The target is an ester cyclase from Halobacteria, or possibly one domain of that protein. Its binding site combines several loops, a short stretch of helix and part of a strand.

Target sequence: MAQATPSKHKQVIERYLEAFNEQDVDALPELVTEDVLVQGLIGADGDVNGIEEYGEWWTETLSGIPDAHIELEDYFESGEKVAARWTFTGTQENDLFDIPATNRSFEITGLAIFRMEDEKIAEKRYQQDDLGMLQQLGIVEEH

Starting design, a 76-residue minibinder: SYKKRLDMGNGVVLIDEDGIFVYKSDRGKVIVNKDEVSPATAKLLRNILIRKFKQVFGDDNPEKLQLLEKILDALQ

The binder approaches the site mainly with its first helix and fourth strand. All structures are computed, and whether a replacement strengthens, weakens or preserves binding is likewise calculated rather than measured. Each trial alters the running best, initially the starting design, and the replaced residues are always the binder's.

Q: The first trial puts valine in place of Ile31, a strand residue resting on the target's His143, and histidine in place of Lys52, a helix residue against the target's Leu131. Is predicted binding lower or higher?

A: Lower. Valine still reaches His143, but His52 has no lasting contact. Losing the long lysine chain beside Leu131 may be the cost, though valine could contribute.

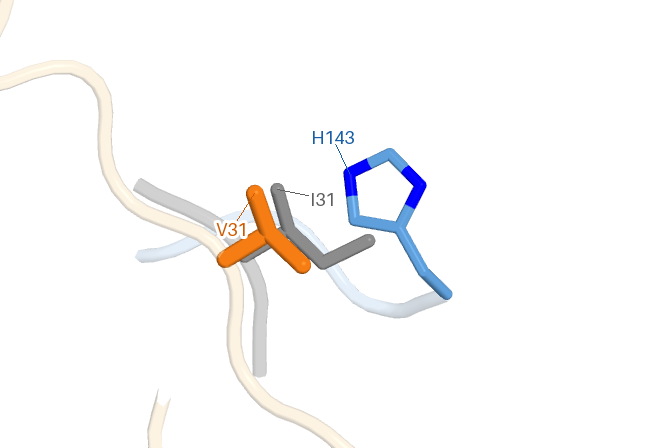
Valine in place of Ile31 by the target's His143, with the old side chain gray, the new one orange and target residues blue. Here and below, any dashes link polar atoms that lie close in one sampled model; a bond that most other predictions lack is treated as absent in the text.

Q: Val30, in the fourth strand, lies against the target's Leu131, Gln135 and Val140. With proline in place of Val30 and asparagine in place of Ile31, beside the target's His143, is the variant a stronger binder?

A: No, it is predicted to be far weaker, and no reliable complex emerges. Proline lacks the backbone NH used in strand pairing and asparagine is polar, so either could unsettle this hydrophobic stretch.

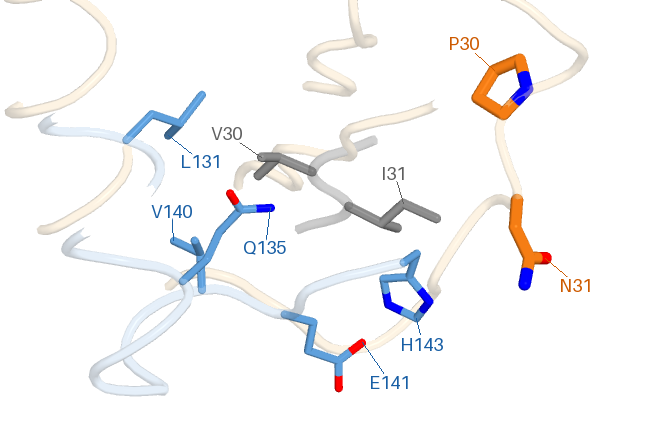
Pro30 and Asn31 laid onto the earlier pose, with the target's Leu131, Gln135, Val140, Glu141 and His143.

Q: In the first helix, Leu44 nestles among the target's Phe97, Ile99 and Leu134, while Gln55 touches the target's Gln127. What do tryptophan in place of Leu44 and histidine in place of Gln55 do to complex formation?

A: It is predicted to be disfavoured. Tryptophan keeps leucine's partners and adds the target's Ile42, Gly43 and Leu96. Histidine stays against Gln127, and the binder's Arg51 gains a hydrogen bond to the backbone of the target's Gly40. These extra contacts do not explain the decline, and neither replacement can be singled out.

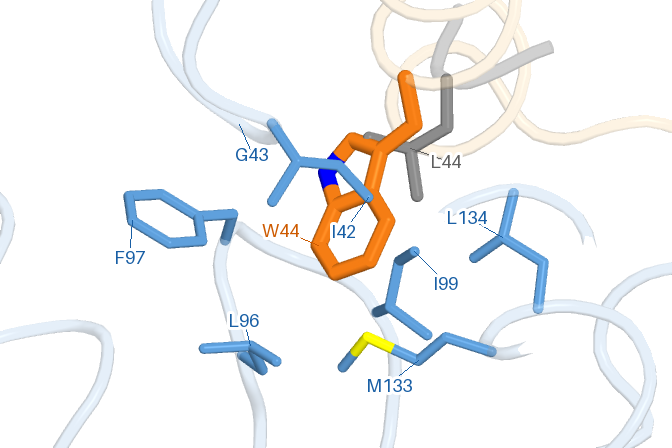
Tryptophan in place of Leu44 among the target's Ile42, Gly43, Leu96, Phe97, Ile99, Met133 and Leu134.

Q: In a binder loop, Arg27 forms a salt bridge with the target's Asp129, and Gly28 grazes the target's His143. Do lysine in place of Arg27 and serine in place of Gly28 tighten or loosen the modelled complex?

A: They loosen it greatly, leaving the binder's position uncertain. Lysine preserves the charge, whereas serine may resist a backbone turn that glycine makes easily. This pair alone cannot establish that.

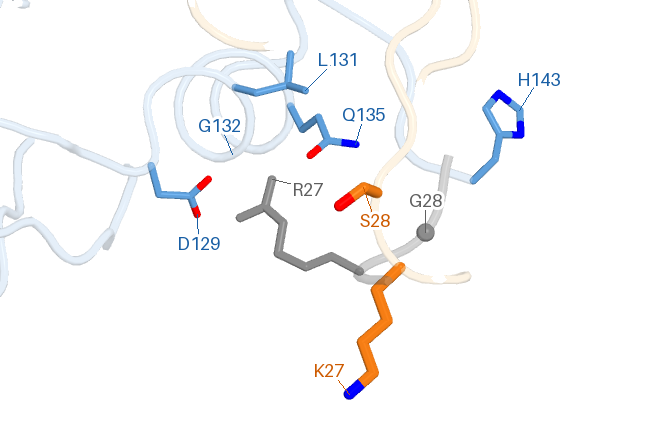
Lys27 and Ser28 laid onto the earlier pose, near the target's Asp129, Leu131, Gly132, Gln135 and His143.

Q: Consider tyrosine in place of Ile31, which touches the target's His143, and lysine in place of Ala40, a helix residue against the target's Asp98 and Ile99. Does this bind better or worse than the running best?

A: Much worse in the prediction, with no dependable docking. Lysine might seem suited to a nearby aspartate, but both new side chains are larger and could crowd their surroundings.

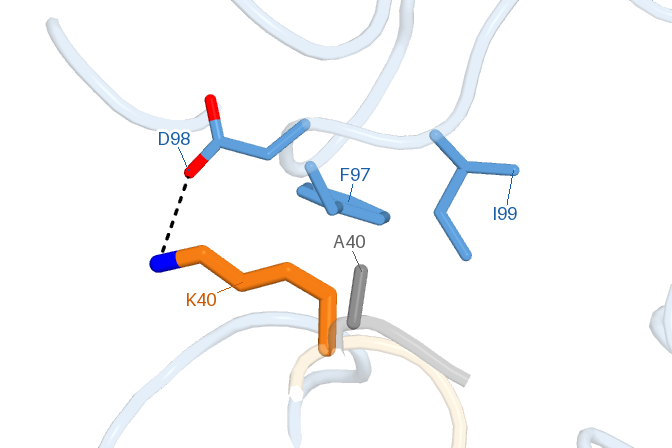
Lysine in place of Ala40 beside the target's Phe97, Asp98 and Ile99.

Q: Lys4 and Ile15, in the binder's first and second strands, have no regular contact with the target. Is predicted binding lower or higher with tyrosine in place of Lys4 and methionine in place of Ile15?

A: Higher, and this variant becomes the running best. Neither new residue engages the target, so contacts offer no explanation. An effect on the binder's own sheet is possible.

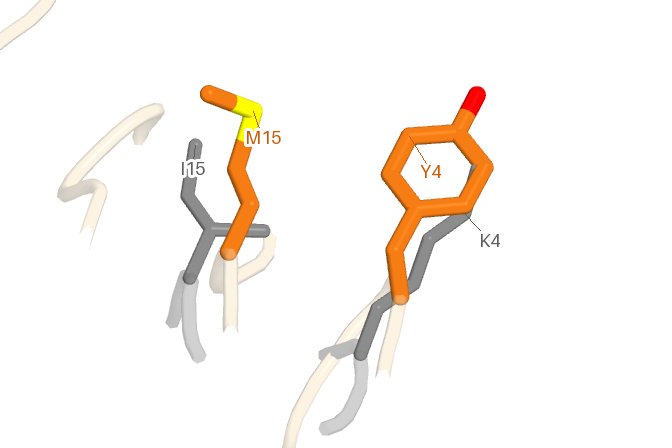
Tyrosine in place of Lys4 and methionine in place of Ile15, with no target residue close enough to draw.

Q: Lys29, in the fourth strand, now only brushes the target's Gln135, Glu141 and His143. Leu45, in the first helix, leans on the target's Val140. Do methionine in place of Lys29 and glutamate in place of Leu45 make a stronger binder?

A: No, a far weaker one is predicted, without a trustworthy pose. Glutamate puts charge into a hydrophobic contact, a likely penalty, although methionine also removes a positive charge near an acidic target segment.

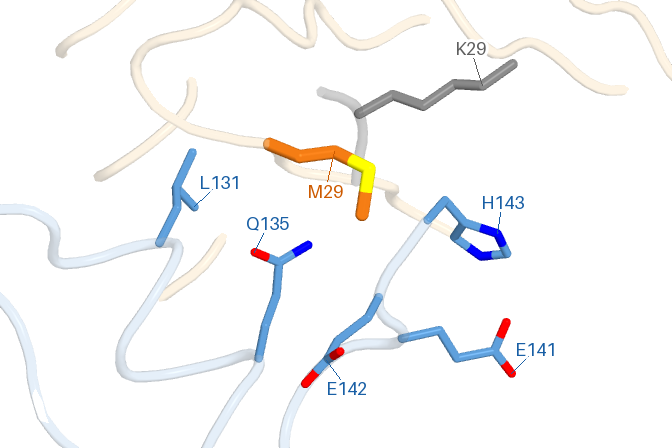
Met29 laid onto the earlier pose, near the target's Leu131, Gln135, Glu141, Glu142 and His143.

Q: Val32, in the fourth strand, lightly touches the target's Val140, and Leu44 meets the target's Phe97, Ile99 and Leu134. How do threonine in place of Val32 and isoleucine in place of Leu44 affect complex formation?

A: It is predicted to be disfavoured. Isoleucine trades Phe97 for the target's Ile42, and threonine skims the target's His143. The strand also appears to shift: the binder's Val30 moves from the target's Leu131 and Val140 to His143, while its Ile31 does the reverse. Either that shift or isoleucine's different branching could be responsible.

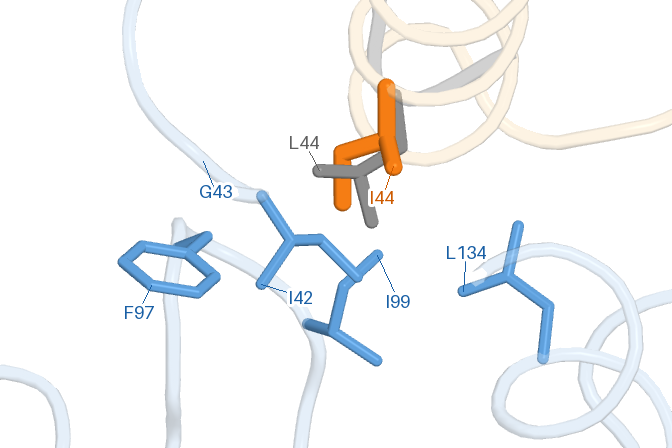
Isoleucine in place of Leu44 among the target's Ile42, Gly43, Phe97, Ile99 and Leu134.

Q: Ile31 lies against the target's His143, while the loop residue Glu36 has no steady partner on the target. Do leucine in place of Ile31 and leucine in place of Glu36 tighten or loosen the modelled complex?

A: They loosen it. Leu31 keeps the His143 contact and Leu36 makes none, so the interface shows no clear cause. Leucine may suit the strand less well than isoleucine, or the loop may prefer a polar residue.

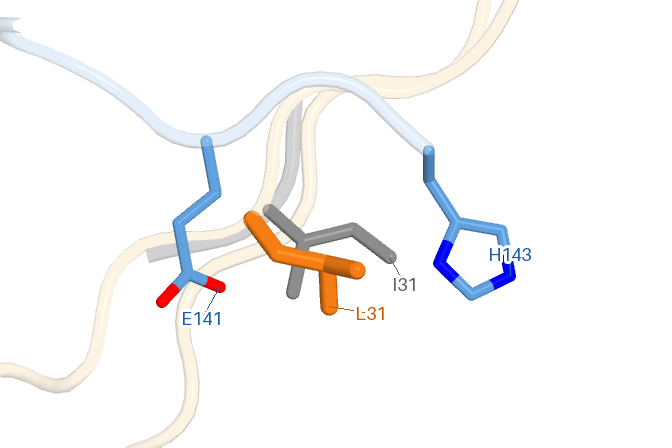
Leucine in place of Ile31 near the target's Glu141 and His143.

Q: In the running best, the loop residue Arg27 has no persistent target contact. With only lysine in place of Arg27, does the variant bind better or worse?

A: Neither; the prediction is about the same, so arginine stays. Lysine just reaches the target's Asp129. This tolerance points to Ser28 as the trouble in the earlier pair, although the background design differs.

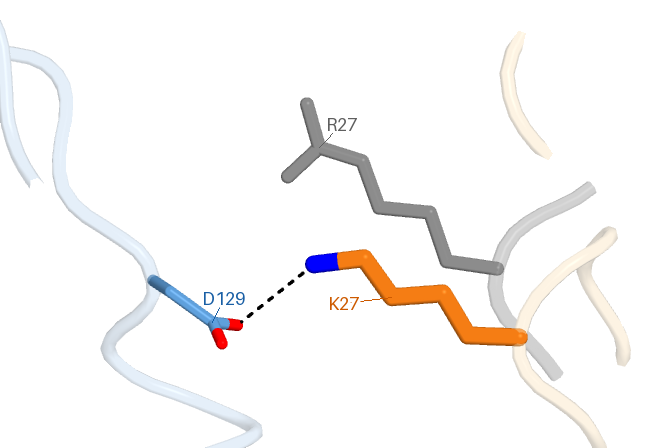
Lysine in place of Arg27 by the target's Asp129.

Q: Gln66, in the second helix, makes no stable contact with the target. Is predicted binding lower or higher with glutamate in place of Gln66?

A: Neither; it is essentially the same, and the replacement is not kept. Glutamate also stays clear of the target, which probably makes its charge unimportant.

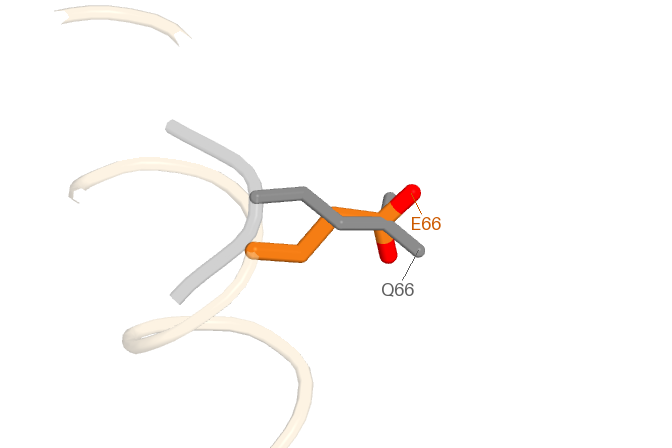
Glutamate in place of Gln66, with no target residue near enough to show.

Q: Arg51, in the first helix, rests on the target's Gly40, hydrogen-bonds to the backbone there and at Leu41, and forms a salt bridge with the target's Asp130. Does glycine in place of Arg51 give a stronger binder?

A: No, it is predicted to bind about as well, and arginine is retained. All those contacts vanish, so they do not explain the result. Perhaps these polar interactions barely repay the cost of shedding water and immobilizing a long side chain.

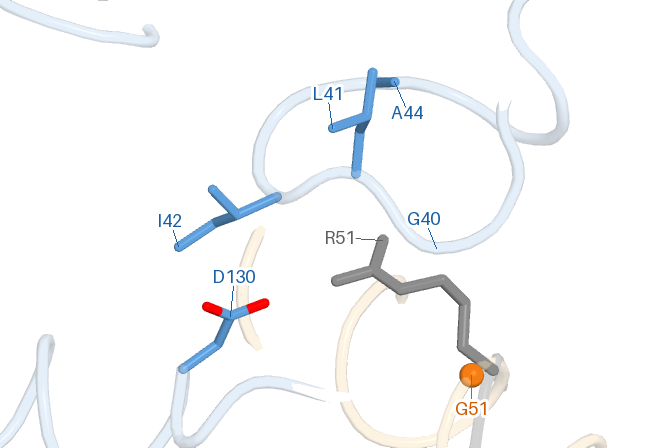
Glycine in place of Arg51, with the target's Gly40, Leu41, Ile42, Ala44 and Asp130.

Q: Ile31 touches the target's His143, and Lys43 in the first helix forms a salt bridge with the target's Asp45. What happens to complex formation with proline in place of Ile31 and leucine in place of Lys43?

A: It is predicted to be strongly disfavoured, with no convincing arrangement of the chains. Proline may disrupt the strand, and leucine cannot form the salt bridge. Their shares are unknown.

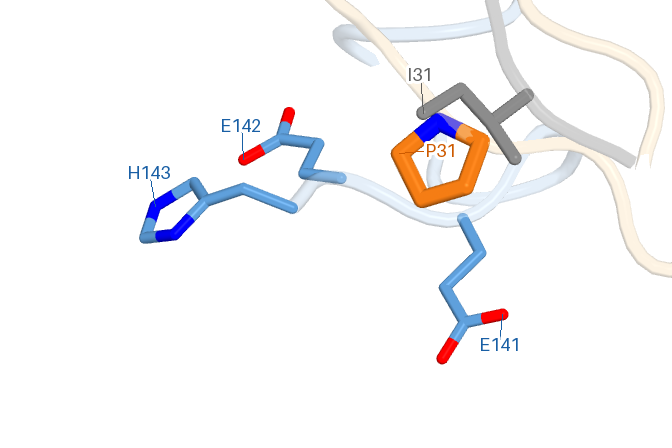
Proline in place of Ile31 near the target's Glu141, Glu142 and His143.

Q: Ala40 sits against the target's Asp98 and Ile99, and Lys43 pairs with the target's Asp45. Do tryptophan in place of Ala40 and histidine in place of Lys43 tighten or loosen the modelled complex?

A: They loosen it sharply, and the pose becomes unreliable. As with lysine earlier, position 40 may lack room for a large side chain. Histidine, usually uncharged, may also be a poor partner for Asp45.

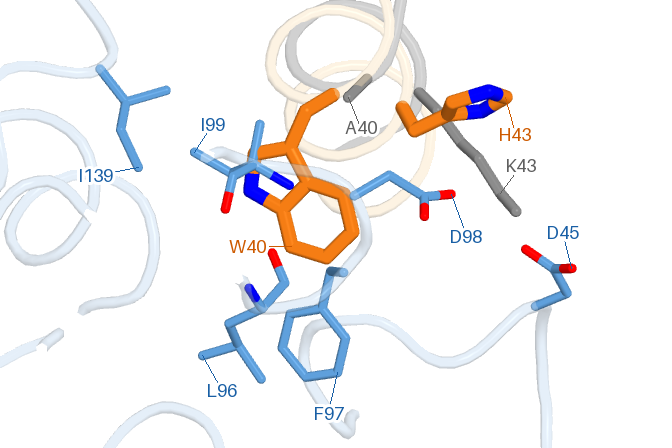
Trp40 and His43 laid onto the earlier pose, with the target's Asp45, Leu96, Phe97, Asp98, Ile99 and Ile139.

Q: Leu49 in the first helix and Ala74 in the second both lack steady target contacts. With phenylalanine in place of Leu49 and glutamate in place of Ala74, does the variant bind better or worse than the running best?

A: Better, by prediction, and both replacements carry forward. Phenylalanine reaches the target's Leu131, while glutamate stays off the interface and the binder's Val30 loses touch with the target's Val140. The new hydrophobic contact is a plausible cause, though it is not tested alone.

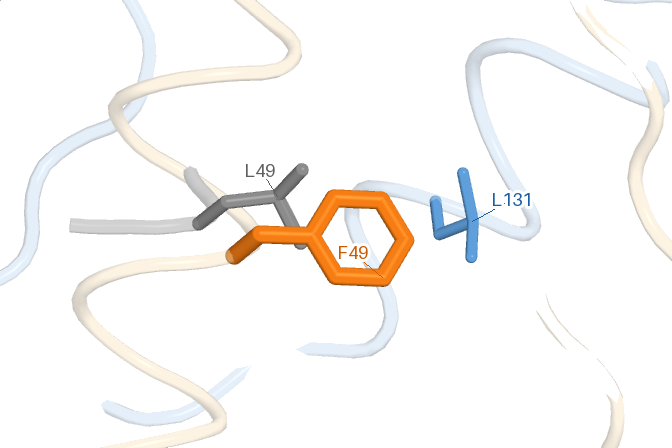
Phenylalanine in place of Leu49 against the target's Leu131.

Q: Val30 now rests on the target's Leu131. Is predicted binding lower or higher with glutamate in place of Val30?

A: Lower. Glu30 forms a backbone-to-backbone hydrogen bond with the target's His143 but leaves Leu131, and the binder's Arg51 loses its hydrogen bond to the target's Gly40. A charged side chain probably fits poorly beside this hydrophobic surface.

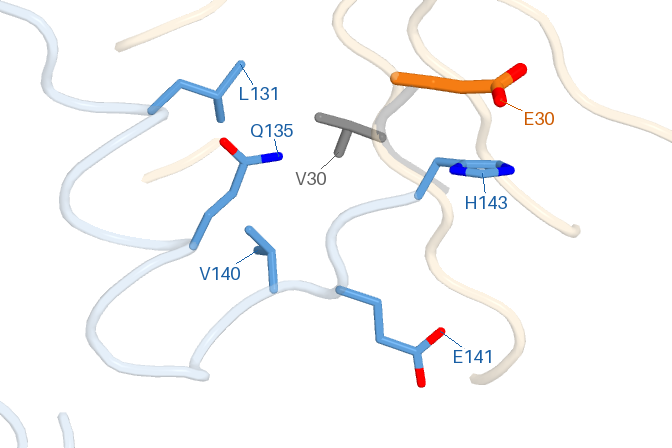
Glutamate in place of Val30 near the target's Leu131, Gln135, Val140, Glu141 and His143.

Q: Asn47, in the first helix, hydrogen-bonds to the backbone of the target's Ala44. Does glutamine in place of Asn47 make a stronger binder?

A: Yes, it is predicted to be stronger and becomes the running best. Glutamine bonds to the backbone of both Gly43 and Ala44 on the target, and the binder's Leu44 and Ile48 gain contact with the target's Ile42. The longer side chain seems to let this loop settle against the helix.

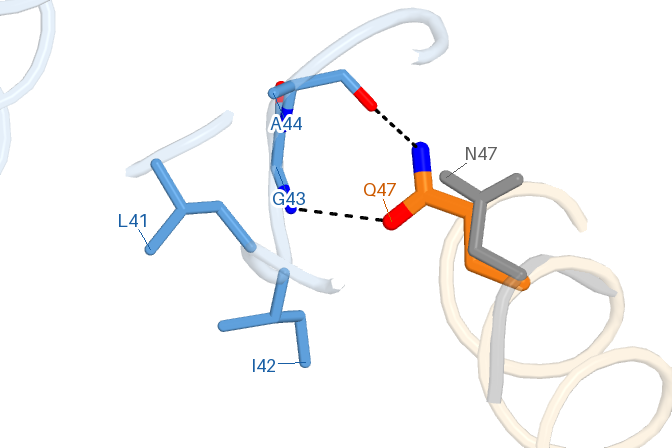
Glutamine in place of Asn47 by the target's Leu41, Ile42, Gly43 and Ala44.

The best design overall carries Tyr4, Met15, Gln47, Phe49 and Glu74. It is predicted to bind far better than the starting design, with a confidently modelled interface.

Final sequence: SYKYRLDMGNGVVLMDEDGIFVYKSDRGKVIVNKDEVSPATAKLLRQIFIRKFKQVFGDDNPEKLQLLEKILDELQ

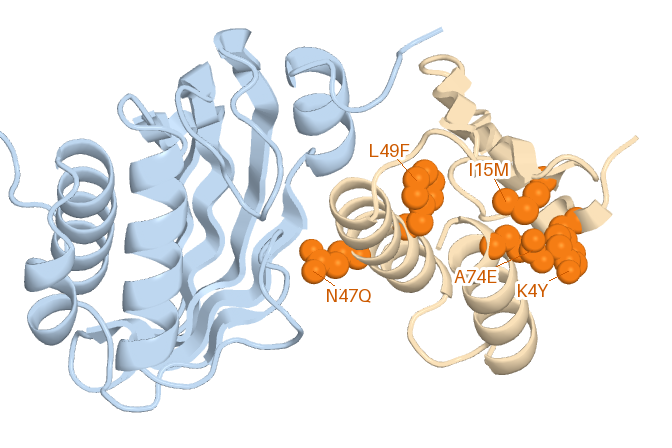
The whole final complex, with the target pale blue, the binder pale orange and side chains that differ from the start as orange spheres.

For this target, the predictions favour a hydrophobic helix face. The binder's Leu44 and Ile48 cover the target's Ile42 and Leu134, with Leu44 also meeting Phe97 and Ile99, and the binder's Leu45 covers the target's Val140. The target's Leu131 is surrounded by the binder's Tyr23, Ile48, Phe49 and Lys52. Alongside, glutamine at binder position 47 is preferred to asparagine for reaching the target's loop backbone. Arg51 appears dispensable despite its contacts, and position 27 accepts lysine or arginine.

The predictions also favour keeping the binder's Gly28, a strand with Val30 and Ile31 by the target's His143, a small Ala40, and Lys43, whose salt bridge to the target's Asp45 appears in earlier models. They argue directly against glutamate at binder position 30. On the less certain evidence of paired replacements, they discourage proline in that strand, other substitutes for Ile31 or Leu44, bulk at position 40 and charge at position 45.